Q: What is the target, and where does the binder sit?

A: It is a Mrr domain-containing protein, annotated as a type IV restriction endonuclease, from a Candidatus Aenigmatarchaeota archaeon. An 86-residue minibinder sits against the strand near its C-terminus and the surface beside it. All structures and binding effects here are computed, not measured.

Q: The target sequence is MVNLYRRGRIGEKKVANYLKEKGFKIVRRSKGSRGPYDIYARKGENKYYIQVKTGSARATSKEIRRLRSVAKKRGGVAVVIHRDKGKHKWKYLGHW

The starting binder is MNEDLVIDAFEMATRLQKLGLSAKEFAKKGIEEFKRIFEKYGVENYSSRPSIYGENKARVEFDAEDFRVKFIQNSSSSLFLEIEDK

In silico complex, binder last:
């Protein structure tokens, strides 16, 4: 199980499917507009606003502030997941 | 690293955020909570390094075989958590 997640680059859909298997409710990003997150996931009272960055892409300070703002306004946690080809990295931001 | 570990750590951080901990309490709780999480997922060989910067400003860094963690308190109501593969 662990090797599959580490070997197979976890994409947005793989993250969403994995979270569904763990009992999360997944709401995909809004169609037709670019919100500050790619995935909205919930489990119980915990809300996660997730942005996925691939390769050399990094979340800018502005993108992070926007993501934090939405998460705080809606009572959740801002999360950035950085994905590198051949190696998966996670970066998580928790804000109140 | 195991994504179940990451999920558990995030849920733990959400709980700690609500407690308004002092820097010393944050560091102590952070070490205790990550010890529990690491035991659950079989992470055995790691080091932890707490640093206190103020009354509600601290960090605990964890250095494990395949990943590192930075768990940071910026104020009594502001936490950050970074978990990164090596």
């Amino acid at each position: 199980m662990v090797n599959l997640y580490r070997r197979g680059r976890i994409g947005e859909k793989k993250v969403a499917n994995y979270l569904k298997e763990k009992g999360f409710k997944i709401v995909r990003r809004s169609k037709g507009s670019r919100g500050p997150y790619d995935i909205y996931a919930r489990k119980g009272e915990n809300k996660y606003y997730i942005q996925v960055k691939t390769g050399s892409a990094r979340a800018t300070s502005k993108e992070i502030r926007r993501l934090r703002s939405v998460a705080k306004k809606r009572g959740g946690v801002a999360v950035v997941i950085h994905r590198d080809k051949g190696k998966h990295k996670w970066k998580y931001l928790g804000h109140w | 690293m195991n994504e179940d570990l990451v999920i558990d750590a995030f849920e733990m951080a959400t709980r700690l955020q609500k407690l308004g901990l002092s820097a010393k309490e944050f560091a102590k709780k952070g070490i205790e909570e990550f010890k529990r999480i690491f035991e659950k997922y079989g992470v055995e060989n790691y080091s932890s390094r707490p640093s206190i910067y103020g009354e509600n400003k601290a960090r605990v860094e964890f250095d494990a075989e395949d990943f590192r963690v930075k768990f940071i308190q910026n104020s009594s109501s502001s936490l950050f958590l970074e978990i990164e593969d090596k």

How do they meet?

A: The binder's first helix lays V6 on target Y92, F10 on target Y48, V79 and Y92, and Q17 on target W96. Its fourth strand runs past target K89, K91, L93 and H95.

Q: Every swap is in the binder, made on the best design so far. With L81->D and E84->R, which way does binding move?

A: Sharply downward, in the prediction. E84 loses its salt bridge to target K89, which arginine would tend to repel. Neither new residue keeps a steady contact, and the binder shifts.

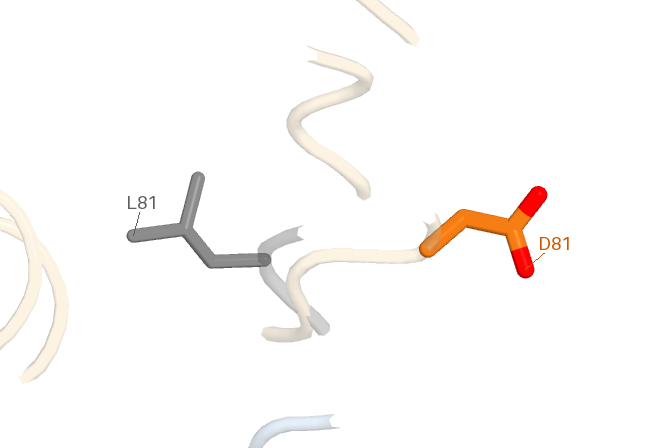
L81->D, with the old binder overlaid on the new pose; old side chains are gray, new ones orange and target residues blue, though none is near enough to appear here. These views use one predicted model apiece and draw its polar contacts as dashes; only those that persist from model to model count as bonds in the text.

Q: Is complex formation favoured or disfavoured by L81->F and E82->P?

A: Disfavoured, as modelled. Position 82 leaves target K91, F81 finds no steady partner, and the pose moves. Proline lacks a backbone NH and may distort the strand.

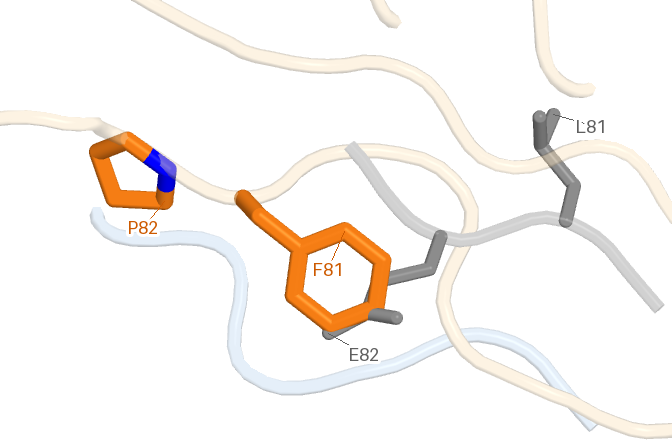
L81->F and E82->P, with the old binder overlaid and no target residue in range.

Q: Is the variant with D4->N, N56->D, S77->D and F80->Y better, worse or a tie?

A: A predicted tie, so it is not kept. N4 gives up the salt bridge to target K22, and Y80 stays on target L93 and H95 but leaves R68. Positions 56 and 77 contribute little contact either way.

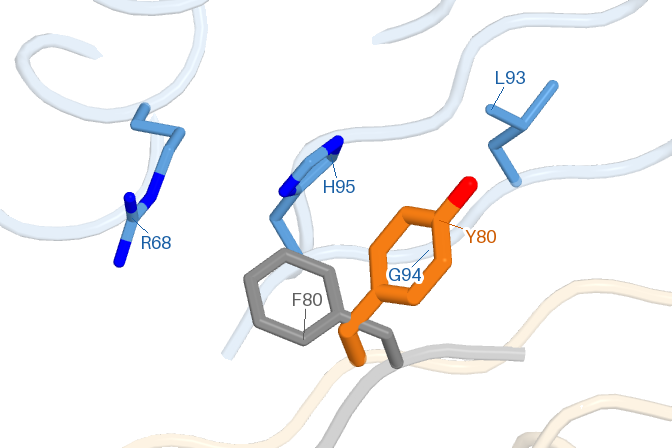
F80->Y beside target R68, L93, G94 and H95.

Q: Is the variant with F10->Y and I83->P predicted to bind more weakly or more strongly?

A: Much more weakly, the model suggests. The binder shifts, with Y10 trading target Y48 and V79 for N46, V77 and H95. P83 loses a faint contact with the target strand, and a second strand proline is suspect, though neither swap is isolated.

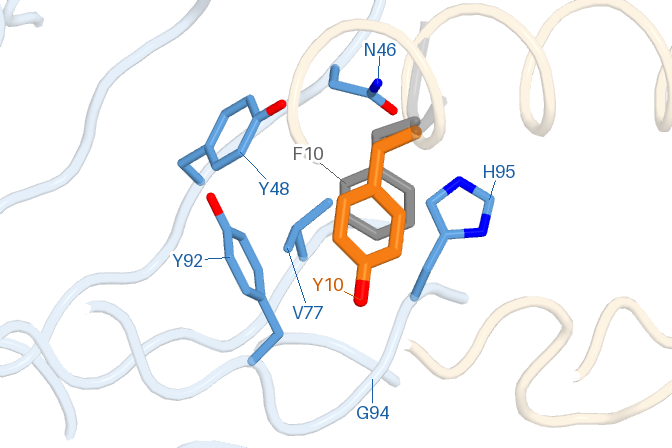
F10->Y near target N46, Y48, V77, Y92 and H95, with the old binder overlaid.

Q: Are F80->M, E82->I, I83->T and D85->E expected to make a weaker binder?

A: Yes, far weaker by prediction. M80 keeps only target L93, losing R68 and H95, and I82 moves from target K91 to L93. T83 gains a hydrogen bond to the backbone of target W90, while E85 stays on target K89. The lost ring at 80 may contribute.

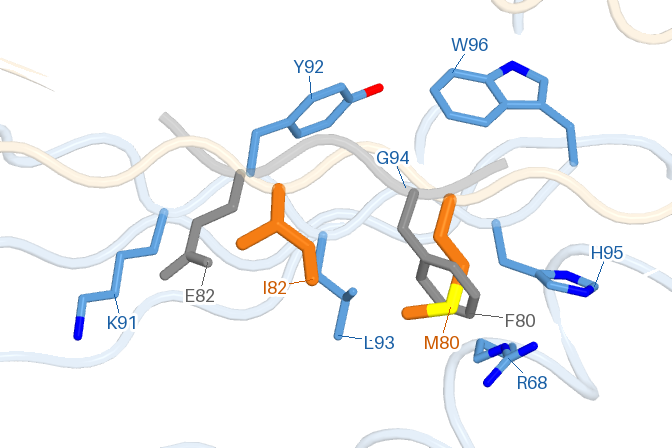
F80->M and E82->I near target R68, K91, L93 and H95.

Q: In which direction do E3->P and I7->K take binding?

A: Upward, as computed, and this becomes the best design so far. Position 3 leaves target Y18 and W90, position 7 leaves target F24, and the binder repositions. Binder E82 gains a salt bridge to target K91, and F10 lies across target V77, Y92, L93, G94 and W96.

In this pose, backbone hydrogen bonds pair binder L79, L81, I83 and D85 with target W96, G94, Y92 and W90, respectively. The gain probably comes from this arrangement, since the new side chains touch little.

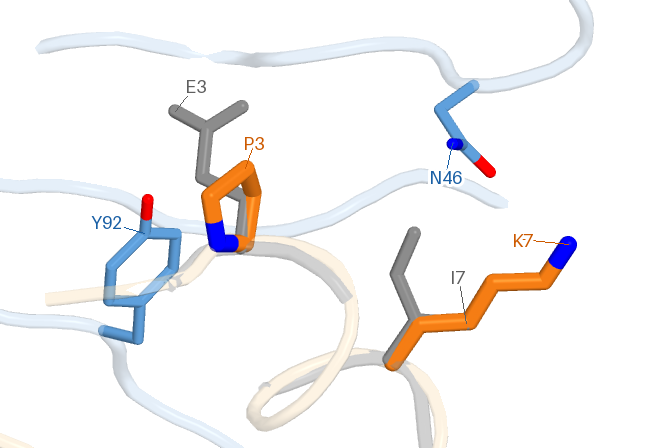
E3->P and I7->K near target N46 and Y92, with the old binder overlaid.

Q: Do V6->R, S78->N, L79->R and D85->Y favour the complex?

A: They strongly disfavour it in the model, which cannot place the binder reliably. The original residues touch target Y92, H95, W96 and W90. Two arginines replacing hydrophobic contacts on a positively charged target may be part of the trouble.

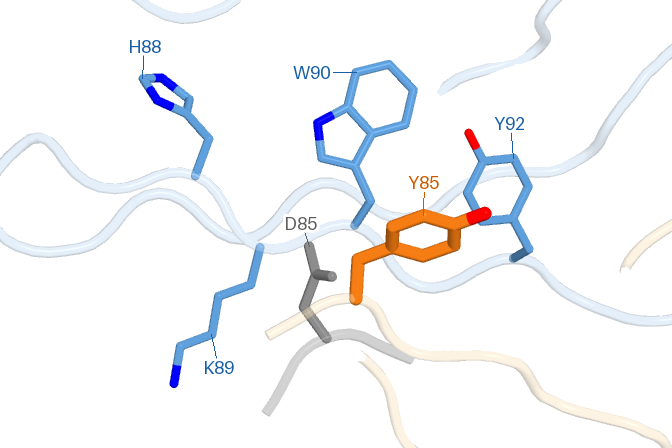
D85->Y with target H88, K89, W90 and Y92.

Q: How would you tag L79->M, F80->L, L81->P and K86->R?

A: Far worse, as predicted. P81 cannot donate a backbone hydrogen bond, and its pairing with target G94 disappears. The binder shifts, and M79 and F10 both leave target W96. L80 keeps only target R68, and R86 has no steady contact.

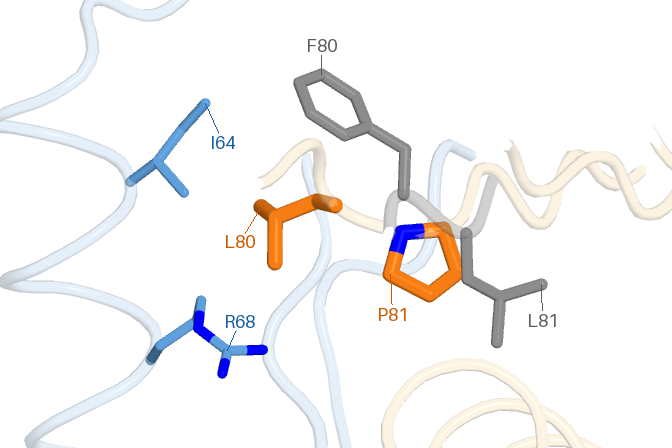
F80->L and L81->P near target I64 and R68, with the old binder overlaid.

Q: Is the variant with F10->I and I83->F expected to bind more strongly or more weakly?

A: Much more weakly, the prediction suggests, with no dependable pose. Isoleucine may not cover the broad patch under F10, and a ring at 83 may disturb the pairing with target Y92. Either could be responsible.

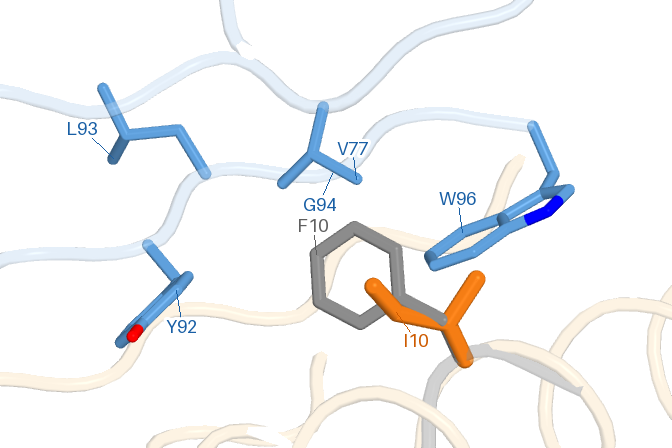
F10->I overlaid on the earlier pose, with target V77, Y92, L93, G94 and W96.

Q: Are F10->V, S78->N, L79->P and E84->F predicted to weaken the binder?

A: Yes, greatly, as modelled. V10 reaches only target V77 and Y92, N78 loses the hydrogen bond to target H95, and P79 no longer pairs with target W96. The strand slips two residues: binder L81 now pairs with target Y92, and F84 meets target K89 instead of K91.

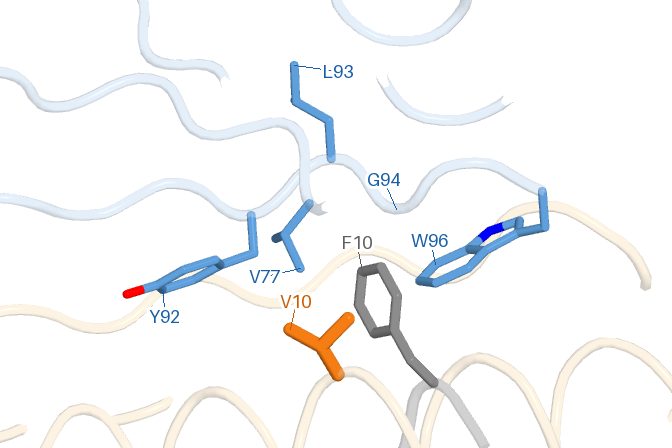
F10->V with target V77, Y92, L93, G94 and W96.

Q: Where does binding go with F10->N, S78->A, L79->T and D85->S?

A: Steeply downward, by prediction. N10 hydrogen-bonds to the backbone of target H95 but packs only on G94, probably a poor trade for the ring. A78 loses target H95, T79 loses target W96, and S85 keeps its hydrogen bonds to target W90 without the packing.

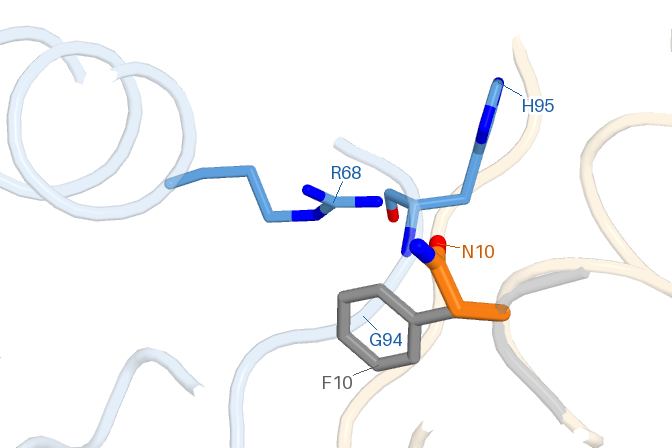
F10->N near target R68, G94 and H95, with the old binder overlaid.

Q: Is the complex favoured or disfavoured by L79->H, L81->M, E82->T and I83->M?

A: Neither, as computed, so the best design so far stays. Positions 79, 81 and 83 all retain their backbone pairing, and T82 trades the salt bridge to target K91 for a hydrogen bond to target R68. These side chains seem able to vary while the pairing holds.

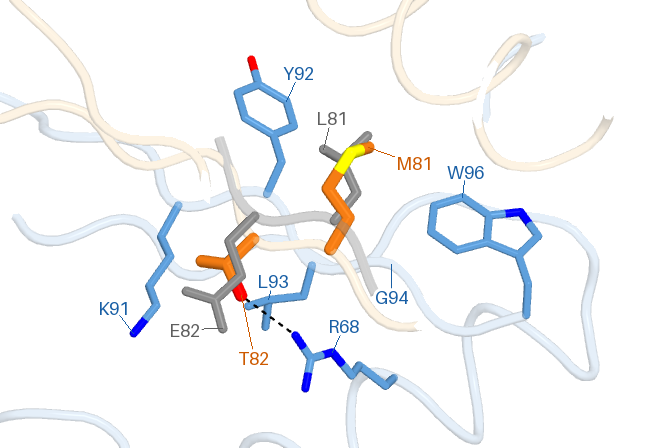
L81->M and E82->T near target R68, K91, L93, G94 and W96.

Q: Is E84->Q with D85->S better, worse or a tie?

A: Far worse, in the prediction. Q84 still touches target K91, but S85 stops packing on target K89 and W90, and binder E82 loses its salt bridge. Removing two negative charges near lysines may hurt, though the contacts hardly explain so large a drop.

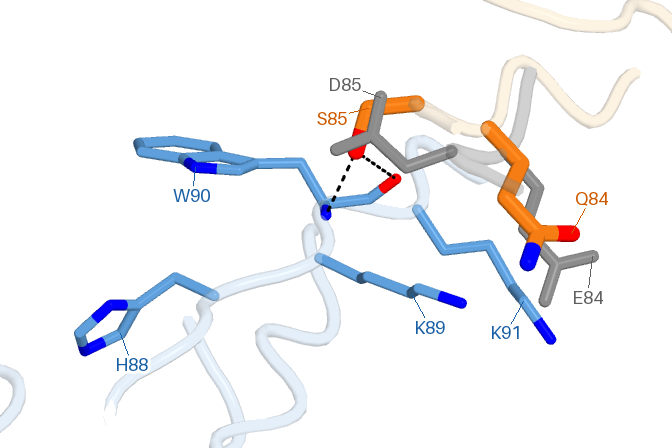
E84->Q and D85->S beside target H88, K89, W90 and K91.

Q: Is the variant with T14->E, R59->E, S78->D and D85->E predicted to bind more weakly or more strongly?

A: More strongly, as modelled, and all four swaps carry forward. Position 14 trades a hydrogen bond for packing on target W96, D78 keeps the bond to target H95, and E85 still pairs with target W90. Position 59 makes no steady contact. The added negative charge plausibly suits this basic target.

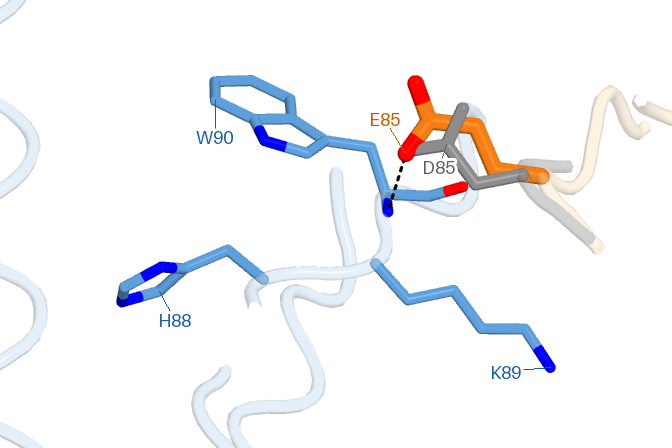
D85->E beside target H88, K89 and W90.

Q: Are V6->I, Q17->Y, G54->S and E82->A expected to make a weaker binder?

A: No, a stronger one by prediction, and it becomes the best design so far. The larger I6 and Y17 stay on target Y92 and W96, perhaps covering those rings better. S54 has no steady contact, and A82 gives up the salt bridge to target K91, which appears dispensable here. Binder K7 now packs on target G76 and hydrogen-bonds to the backbone of G75.

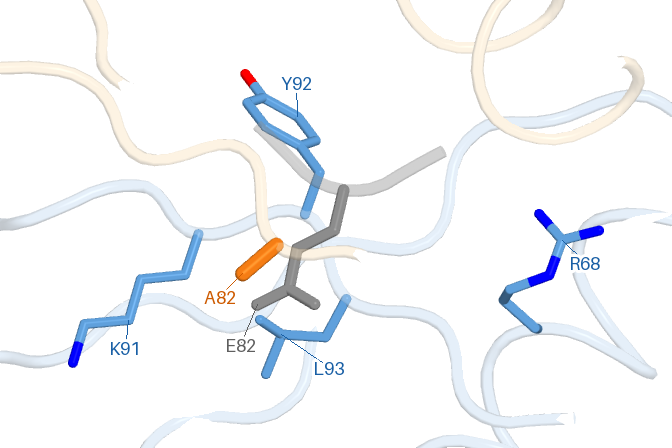
E82->A near target R68, K91, Y92 and L93.

Q: Which way does binding move with M1->F, P3->Y, E14->L and D78->I?

A: Far downward, as modelled. L14 stays on target W96 but loses E14's salt bridge to target K72, and I78 cannot hydrogen-bond to target H95. F1 stays on target Y92, Y3 moves from target N46 to F24, and binder K7 loses its contacts. The lost polar anchors plausibly contribute.

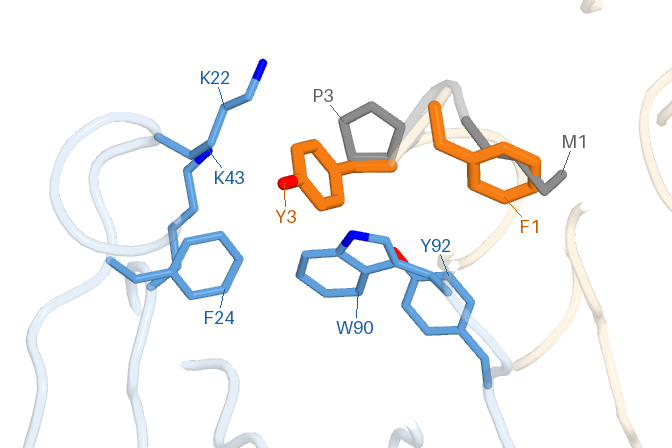
M1->F and P3->Y near target K22, F24, K43, W90 and Y92, with the old binder overlaid.

Q: Which design is best overall?

A: The one combining E3->P, V6->I, I7->K, T14->E, Q17->Y, G54->S, R59->E, S78->D, E82->A and D85->E. It is predicted to bind far better than the start, with a confidently modelled interface.

Its sequence is MNPDLIKDAFEMAERLYKLGLSAKEFAKKGIEEFKRIFEKYGVENYSSRPSIYSENKAEVEFDAEDFRVKFIQNSSSDLFLAIEEK

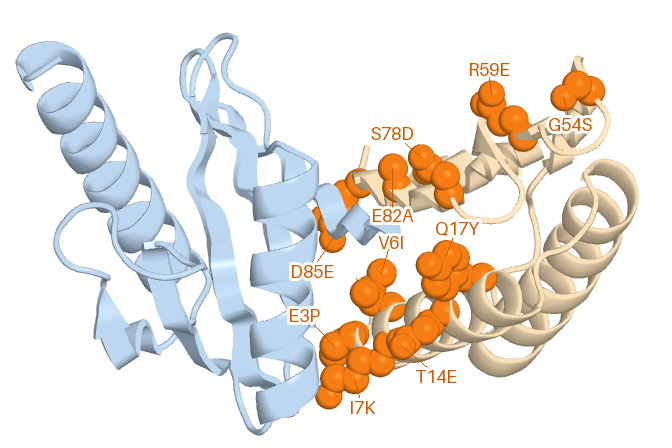
The final complex, with the target pale blue, the binder pale orange and changed side chains as orange spheres.

Q: What does this target want from a binder?

A: The predictions favour a strand whose positions 79, 81, 83 and 85 pair with the backbone of target W96, G94, Y92 and W90. Alongside it, they favour a helix with phenylalanine at 10, a hydrophobic side chain at 6 against target Y92, and A13, E14 and Y17 around target W96. Binder K7 reaches the target's G75 and G76 loop, and acidic side chains suit 14, 78, 84 and 85, near target K72, H95, K91 and W90.

They argue against proline in the pairing strand, replacing F10, and removing those acids, although 82 can do without its charge. Because the swaps always come in groups, each single-position preference remains an inference.